# Side-chain replacements in an antibody Fv against an HTH domain-containing protein

An arginine on a helix of the target, an HTH domain-containing protein, lay at the centre of the modelled binding site, where it paired with an aspartate of the starting antibody Fv. All structures and binding outcomes described here came from computation, and none was measured.

Target sequence: MTGTDPTTDSADGALAAATADDPATGLRAVRSLRVLADRLETLQVGRARELGWSWQDIADALGVSRQAVHQKHHRRD

Starting Fv: VH: EVQLVESGGGLVKPGGSLKLSCAASGFTFSGYYMSWVRQTPEKRLEWVAMINRDGSETYYPDSVKGRFTISRDNAKNTLYLQMSSLRSEDTAMYYCARDIELGASDYWGQGTLVTVSS VL: DIQMTQSPASQSASLGESVTITCLASQTVSSYLAWYQQKPGKSPQLLIYAASTLADGVPSRFSGSGSGTKFSFKISSLQAEDFVSYYCQQVLFPPYTFGGGTKLEIK

A model of the two together, with the target as the first chain:
Amino acid sequence: MTGTDPTTDSADGALAAATADDPATGLRAVRSLRVLADRLETLQVGRARELGWSWQDIADALGVSRQAVHQKHHRRD
Amino acid sequence: EVQLVESGGGLVKPGGSLKLSCAASGFTFSGYYMSWVRQTPEKRLEWVAMINRDGSETYYPDSVKGRFTISRDNAKNTLYLQMSSLRSEDTAMYYCARDIELGASDYWGQGTLVTVSS
Amino acid sequence: DIQMTQSPASQSASLGESVTITCLASQTVSSYLAWYQQKPGKSPQLLIYAASTLADGVPSRFSGSGSGTKFSFKISSLQAEDFVSYYCQQVLFPPYTFGGGTKLEIK
Repeated sequence: MTGTDPTTDSADGALAAATADDPATGLRAVRSLRVLADRLETLQVGRARELGWSWQDIADALGVSRQAVHQKHHRRD
Repeated sequence: EVQLVESGGGLVKPGGSLKLSCAASGFTFSGYYMSWVRQTPEKRLEWVAMINRDGSETYYPDSVKGRFTISRDNAKNTLYLQMSSLRSEDTAMYYCARDIELGASDYWGQGTLVTVSS
Repeated sequence: DIQMTQSPASQSASLGESVTITCLASQTVSSYLAWYQQKPGKSPQLLIYAASTLADGVPSRFSGSGSGTKFSFKISSLQAEDFVSYYCQQVLFPPYTFGGGTKLEIK
């Protein structure tokens, strides 16, 4: 195959870029990772709510307060 | 019944400014990342801005960075694109789009035409 | 920036045939790849996200596959309404670049 491994996770590629010696490259990757993390949080919170998780269960899993989780995500529930 | 309706397009001279608006309805606007995407006369699609849910983070390609500013007013369910230092290559149909968690834009407005010409 | 190379730029086909459109990314985008349809005079519509997941309401004759750098989009049993334009977009990292598009024309 080509020089790109199809099994490589997007997190692996982004992590490598975020640790680049060039801070412009590294900071751009940090911003991209932040977007990815936020989108995945929203996805998994949605899944957890569909499976009957309480807001407190979700907050415990994320390591934040129940109020913070509820404020951020309840509009989509 | 998700609706996105762009407005504010028009004819402007090079170096000019223009502010686009996008009225959102039928969904919880403040719960979504929003984007502006433009389509050139040659039919190429170009992503030009994205904003997070509360408007605290904005993202741009180098081609428009420093000239375009995306913003949102969640109380008015409205997305904005302030464009300045406009160039002929900014001529395009500008679409407002709603972004989903795994990336991509699942709803698009009808677009508003911006023409930059002398 | 991640460049997306979409091929072919245009394709002719007959009703009932199948076609495949390809997008190549200049670096891995994992499965963060979307496909859109655009009818003349209309805005783009999402068909596929996450490389292979059909958006709600999209007919099963549309499919997507691939991960990493090579992605395929297939339409089986072409219908009259399918002879329009198609675009891919990588949605992993900004700038979220599009492919150049494919115009599908009836023979």

Residues are numbered sequentially along each chain, without an antibody numbering scheme. Binder residues carry the prefix VH or VL, and unprefixed residues belong to the target. The central arginine, R39, shared a helical stretch with R31, S32, V35, L36, D38, T42 and L43, while R75 and R76 lay near the C-terminus. Each variant was made from, and compared with, the best design up to that point, called the baseline.

## VH R53P

According to the prediction, VH R53P made the binder better at holding the target. In CDR-H2, the arginine had formed a salt bridge with D38 and a hydrogen bond to T42, but it had also placed its positive charge near K72 and R76. Proline made no persistent contact. Relief of that repulsion may have outweighed the lost bonds, and proline may also have stiffened the loop. The variant became the baseline.

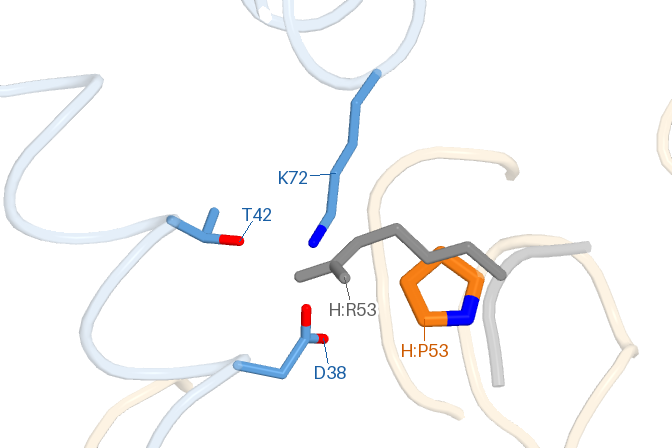
VH R53P near D38, T42 and K72, with the old side chain in gray, the new one in orange and target residues in blue. Each close-up shows one of several predicted models, with close polar atoms joined by dashes; a bond that most other predictions lack is treated as absent in the text.

## VL T28L

The VL T28L variant was expected to bind about as well as the baseline. The CDR-L1 threonine had rested against D9 and S10, whereas leucine touched only D9, and VH S30 lost its hydrogen bond to R75. This polar stretch probably offered little surface for burying a leucine. The replacement was not kept.

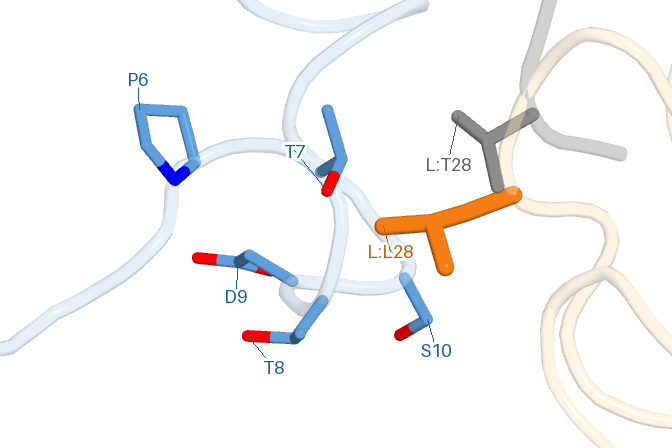
VL T28L beside target residues P6 to S10.

## VH G31I

Predicted affinity for the VH G31I variant stayed about the same. Isoleucine preserved the backbone hydrogen bond from this CDR-H1 position to R76 and added side-chain contact with R75 and R76. VL Y32 also reached P6, but VH Y32 lost its contact with R76, so the gains and the loss may have cancelled. Glycine was retained.

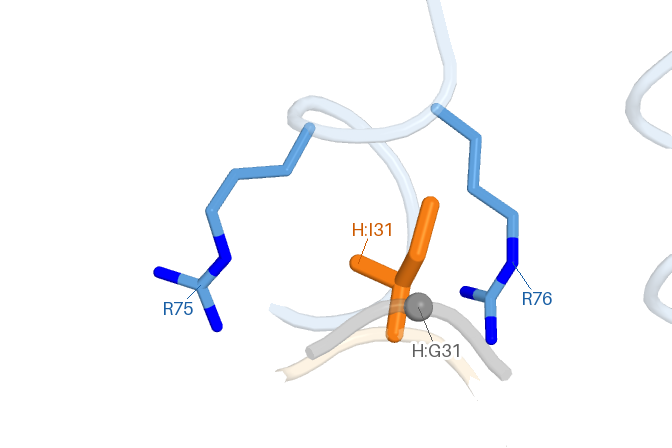
VH G31I with R75 and R76.

## VH G103Y

When VH G103Y was introduced, the predicted complex was far weaker. The CDR-H3 glycine had only grazed R39, and the variant could not be placed reliably on the target. A tyrosine ring may have been too large for the space, or the loop may have needed a backbone conformation that favors glycine. The variant was discarded.

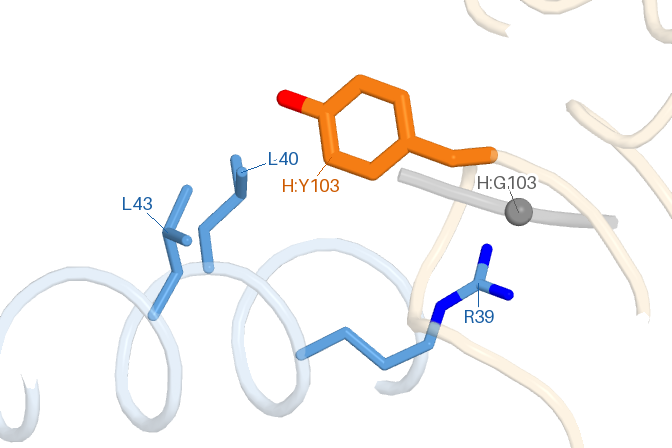
VH G103Y laid onto the baseline pose, with R39, L40 and L43.

## VL Y32N

In silico, the affinity of the VL Y32N variant declined relative to the baseline. The CDR-L1 tyrosine had lain against L36, and with asparagine the binding mode became uncertain. A short, polar amide was probably a poor substitute for an aromatic ring over a leucine side chain. Tyrosine stayed.

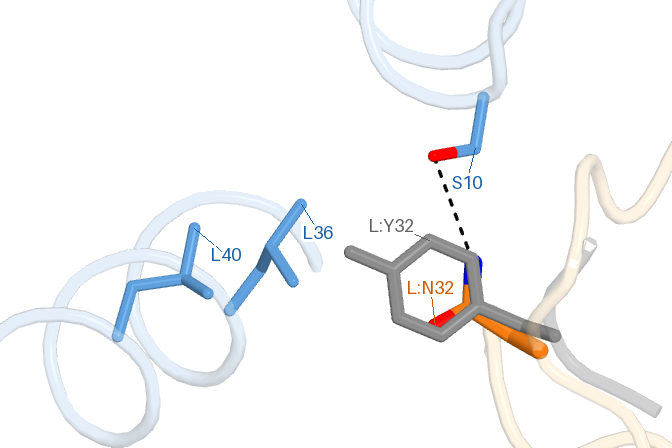
VL Y32N with S10, L36 and L40.

## VH Y59D

With VH Y59D in the binder, computed binding to the target went down sharply. The CDR-H2 tyrosine had covered R31 and V35, and no dependable arrangement of the complex emerged without it. Aspartate could in principle have paired with R31, but it offered no broad surface for the valine or the aliphatic part of the arginine, which likely mattered more. It was not adopted.

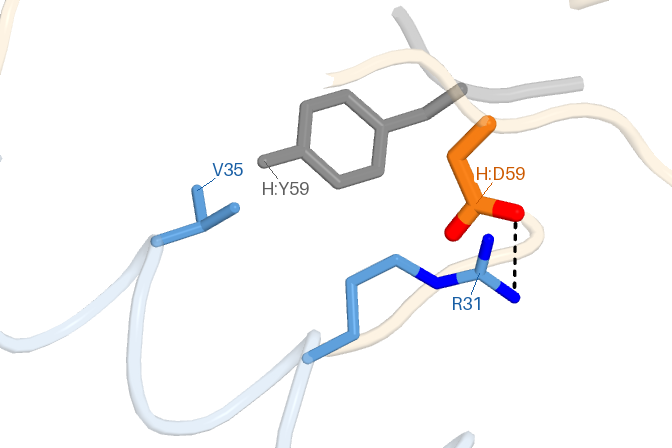
VH Y59D with R31 and V35.

## VH Y33K

The prediction indicated that VH Y33K left the binder much worse at holding the target. This CDR-H1 tyrosine had contacted V35 and R39 while forming a hydrogen bond to D38. The lysine variant had no well-defined position on the target. Although lysine could have complemented D38, it lacked the ring and would have brought a positive charge close to R39, either of which could have contributed. The baseline was unchanged.

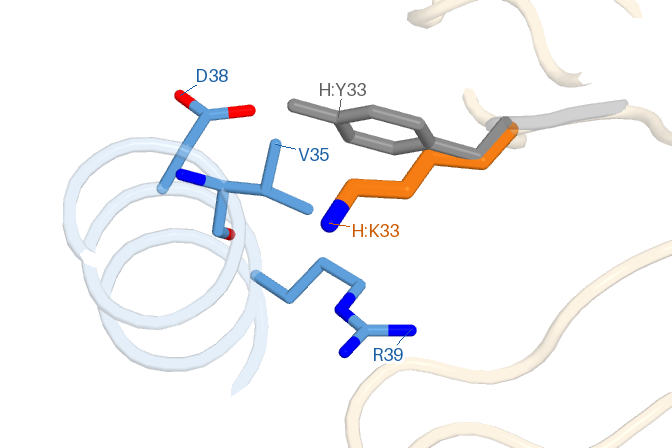
VH Y33K laid onto the baseline pose, with V35, D38 and R39.

## VH S30T

The VH S30T variant was predicted to bind roughly as tightly as the baseline. Serine in CDR-H1 had formed a hydrogen bond to R75, whereas threonine only brushed that residue. As with VL T28L, losing this bond had no evident cost, suggesting that it contributed little. Serine was retained.

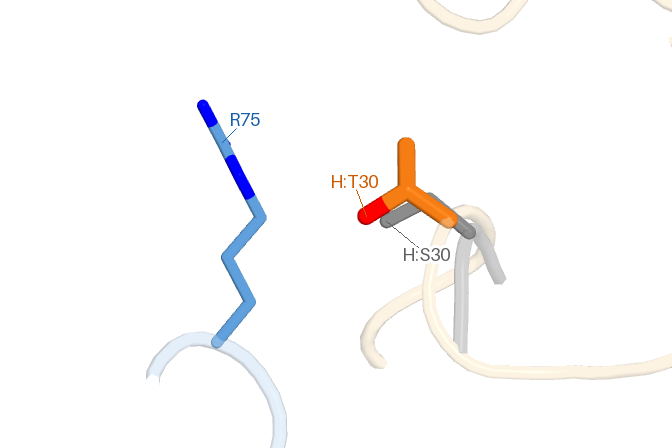
VH S30T beside R75.

## VH G103S

Predicted affinity for the VH G103S variant fell steeply. The glycine's slight contact with R39 gave way, as with tyrosine, to an unresolved binding mode. Since even a small side chain had this effect, the ring's bulk alone could not explain the earlier result. The position appeared to need either glycine's backbone freedom or the absence of any side chain, and glycine stayed.

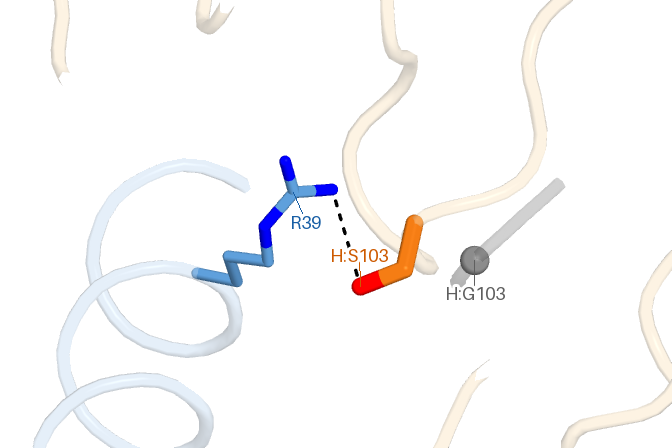
VH G103S beside R39.

## VL P94L

Once VL P94L was introduced, the modelled complex was tighter. The CDR-L3 proline had made only marginal contact with S32. Leucine settled against R31 and S32 and formed a backbone hydrogen bond to S32, plausibly helped by the amide hydrogen that proline lacks. Elsewhere, VH D62 gained a salt bridge with R28 and VL Y96 a hydrogen bond to R39, while VL F93 lost contact with S32. The variant became the baseline.

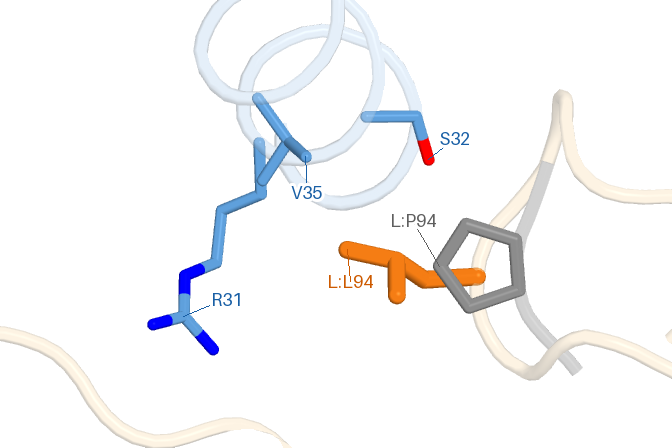
VL P94L with R31, S32 and V35.

## VL F93W

In silico, the affinity of the VL F93W variant improved over the baseline. The CDR-L3 phenylalanine had touched G13, A14 and A17. Tryptophan kept A14 and A17 and extended to A29, S32 and L33, bridging two helical segments. Their small side chains probably left a nonpolar hollow that the larger ring filled better. VL T28 picked up G13, although VL L94 lost contact with R31 and VL Y96 lost its bond to R39. The replacement was carried forward.

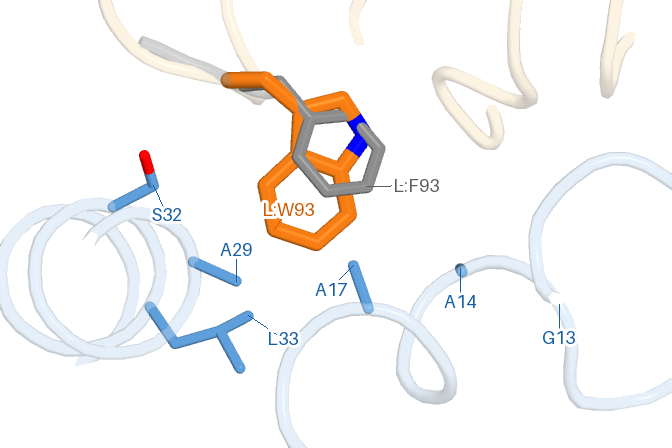
VL F93W among G13, A14, A17, A29, S32 and L33.

## VH E101Y

Making VH E101Y lowered predicted binding to the target. The CDR-H3 glutamate had contacted T42 and L43 and formed a salt bridge with R76. Tyrosine lay against R39 and L43 but could not supply that charge pair. The neighboring VH D99 also lost its salt bridge with R39, and VH L102 its contact with L43. A new contact between VL S30 and S10 apparently did not compensate, and glutamate was kept.

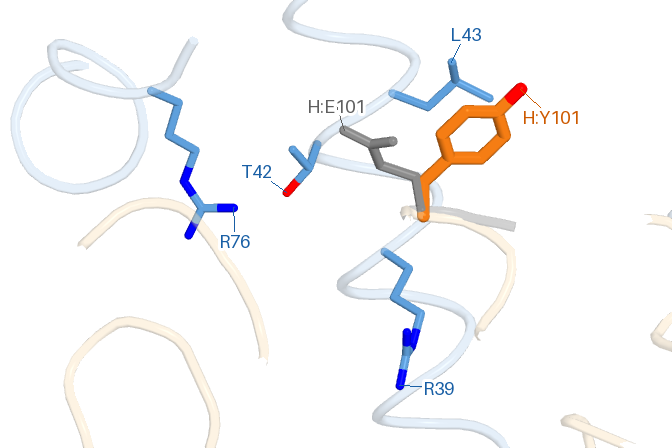
VH E101Y with R39, T42, L43 and R76.

## VL L92H

According to the prediction, VL L92H made the binder worse at holding the target. The CDR-L3 leucine had only skimmed S32 and L36, whereas histidine rested on A14. Next to it, VL W93 gained G13 but lost L33, and VL L94 regained R31. The histidine may have drawn the tryptophan out of a better nonpolar fit, although the contacts alone did not settle the cause. The variant was set aside.

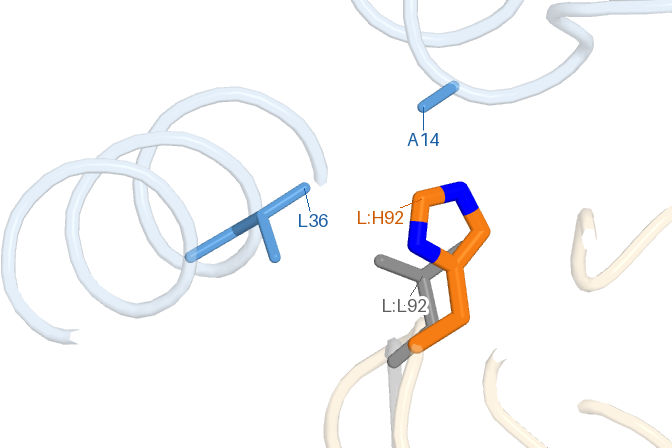
VL L92H with A14 and L36.

## VH Y33D

The VH Y33D variant was expected to bind less tightly than the baseline. Aspartate formed a salt bridge with R39 but gave up the tyrosine's close fit against V35, D38 and R39, along with its hydrogen bond to D38. The decline was smaller than with lysine, consistent with a negative charge being better tolerated beside R39. Neither charge made up for the phenolic ring, so tyrosine remained.

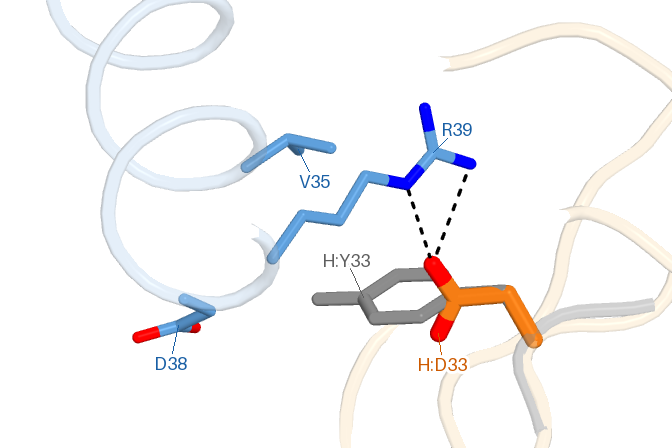
VH Y33D with V35, D38 and R39.

## VH Y59F, VH I100P and VL L92F

Predicted affinity for the variant combining VH Y59F, VH I100P and VL L92F went down. VH F59 preserved the tyrosine's contacts with R31 and V35, and VH P100 in CDR-H3, like isoleucine, only grazed R39. VL F92 made fuller contact than leucine had, reaching S10, A14 and L36. VL S30 gained a hydrogen bond to S10 and VL L94 a contact with R31, while VH E57 lost its salt bridge with R31 and VL T28 left G13.

VL W93 again exchanged L33 for G13, as it had with VL L92H. This suggested that a ring at VL position 92 disturbed its neighbor, but the decline could not be assigned to any one replacement. None was kept.

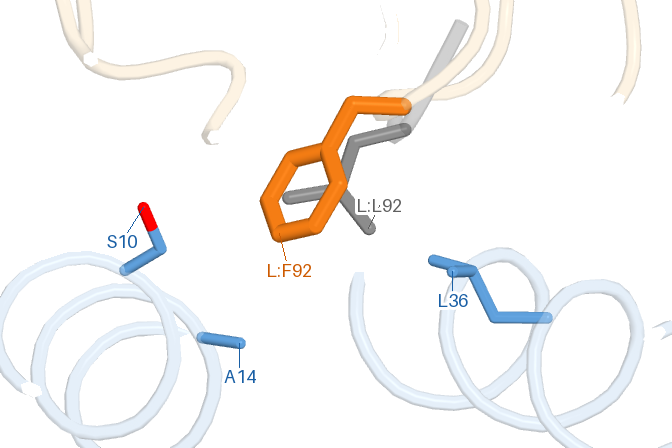
VL L92F with S10, A14 and L36.

## VH E57D, VH I100N and VH E101D

When VH E57D, VH I100N and VH E101D were introduced together, the predicted complex was tighter. In CDR-H2, the shorter VH D57 lost the salt bridge with R31 and made no lasting contact. VH N100 remained only marginally in touch with R39. VH D101 gave up T42 but kept L43 and the salt bridge with R76. Meanwhile, VH D99 fitted against R39, and VL Y96 recovered its hydrogen bond to it.

A better arrangement of CDR-H3 around R39 may have accounted for the gain, but the replacements were not tested separately. All three were carried forward.

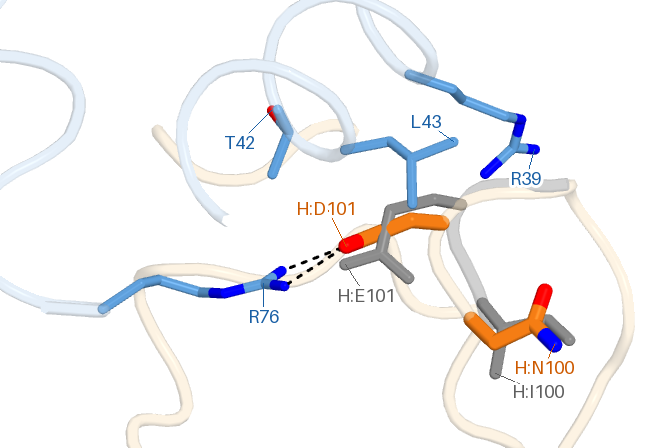
VH E101D and VH I100N with R39, T42, L43 and R76.

## The resulting design

The best design overall carried VH R53P, E57D, I100N and E101D together with VL F93W and P94L. It was predicted to bind far better than the starting Fv, and its interface was modelled with confidence.

Final Fv: VH: EVQLVESGGGLVKPGGSLKLSCAASGFTFSGYYMSWVRQTPEKRLEWVAMINPDGSDTYYPDSVKGRFTISRDNAKNTLYLQMSSLRSEDTAMYYCARDNDLGASDYWGQGTLVTVSS VL: DIQMTQSPASQSASLGESVTITCLASQTVSSYLAWYQQKPGKSPQLLIYAASTLADGVPSRFSGSGSGTKFSFKISSLQAEDFVSYYCQQVLWLPYTFGGGTKLEIK

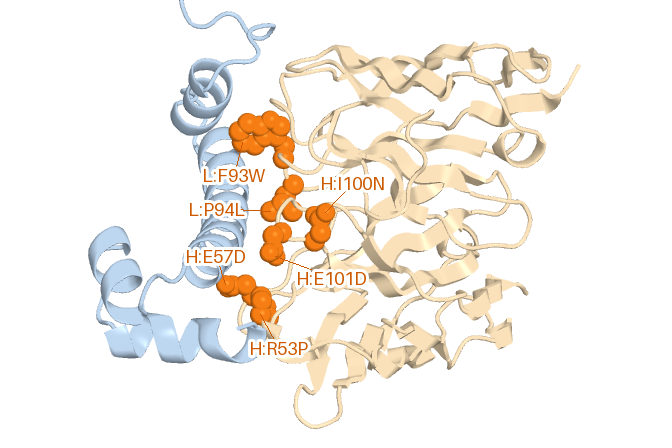
The final complex, with the target in pale blue, the binder in pale orange and side chains that differ from the start as orange spheres.

## What the predictions favored at this site

The predictions favored aromatic side chains along the target's helical face: tyrosine at VH 33 against V35, D38 and R39, a ring at VH 59 over R31 and V35, and tyrosine at VL 32 over L36. In CDR-L3, they favored tryptophan at VL 93, between A14 and A17 on one side and A29, S32 and L33 on the other, followed by leucine at VL 94 with its backbone bonded to S32. The arginines were met by acidic CDR-H3 residues, with VH D99 facing R39 and a carboxylate at VH 101 facing R76.

The predictions argued against any side chain tested at VH G103, charged or small polar substitutes for the interface tyrosines, and arginine at VH 53 near K72 and R76. Variants with a ring at VL 92 also fared worse, while changes at VL 28, VH 30 and VH 31 made little difference. A salt bridge alone did not ensure higher predicted affinity, and the favored designs kept their aromatic contacts while placing negative charge beside the target's arginines.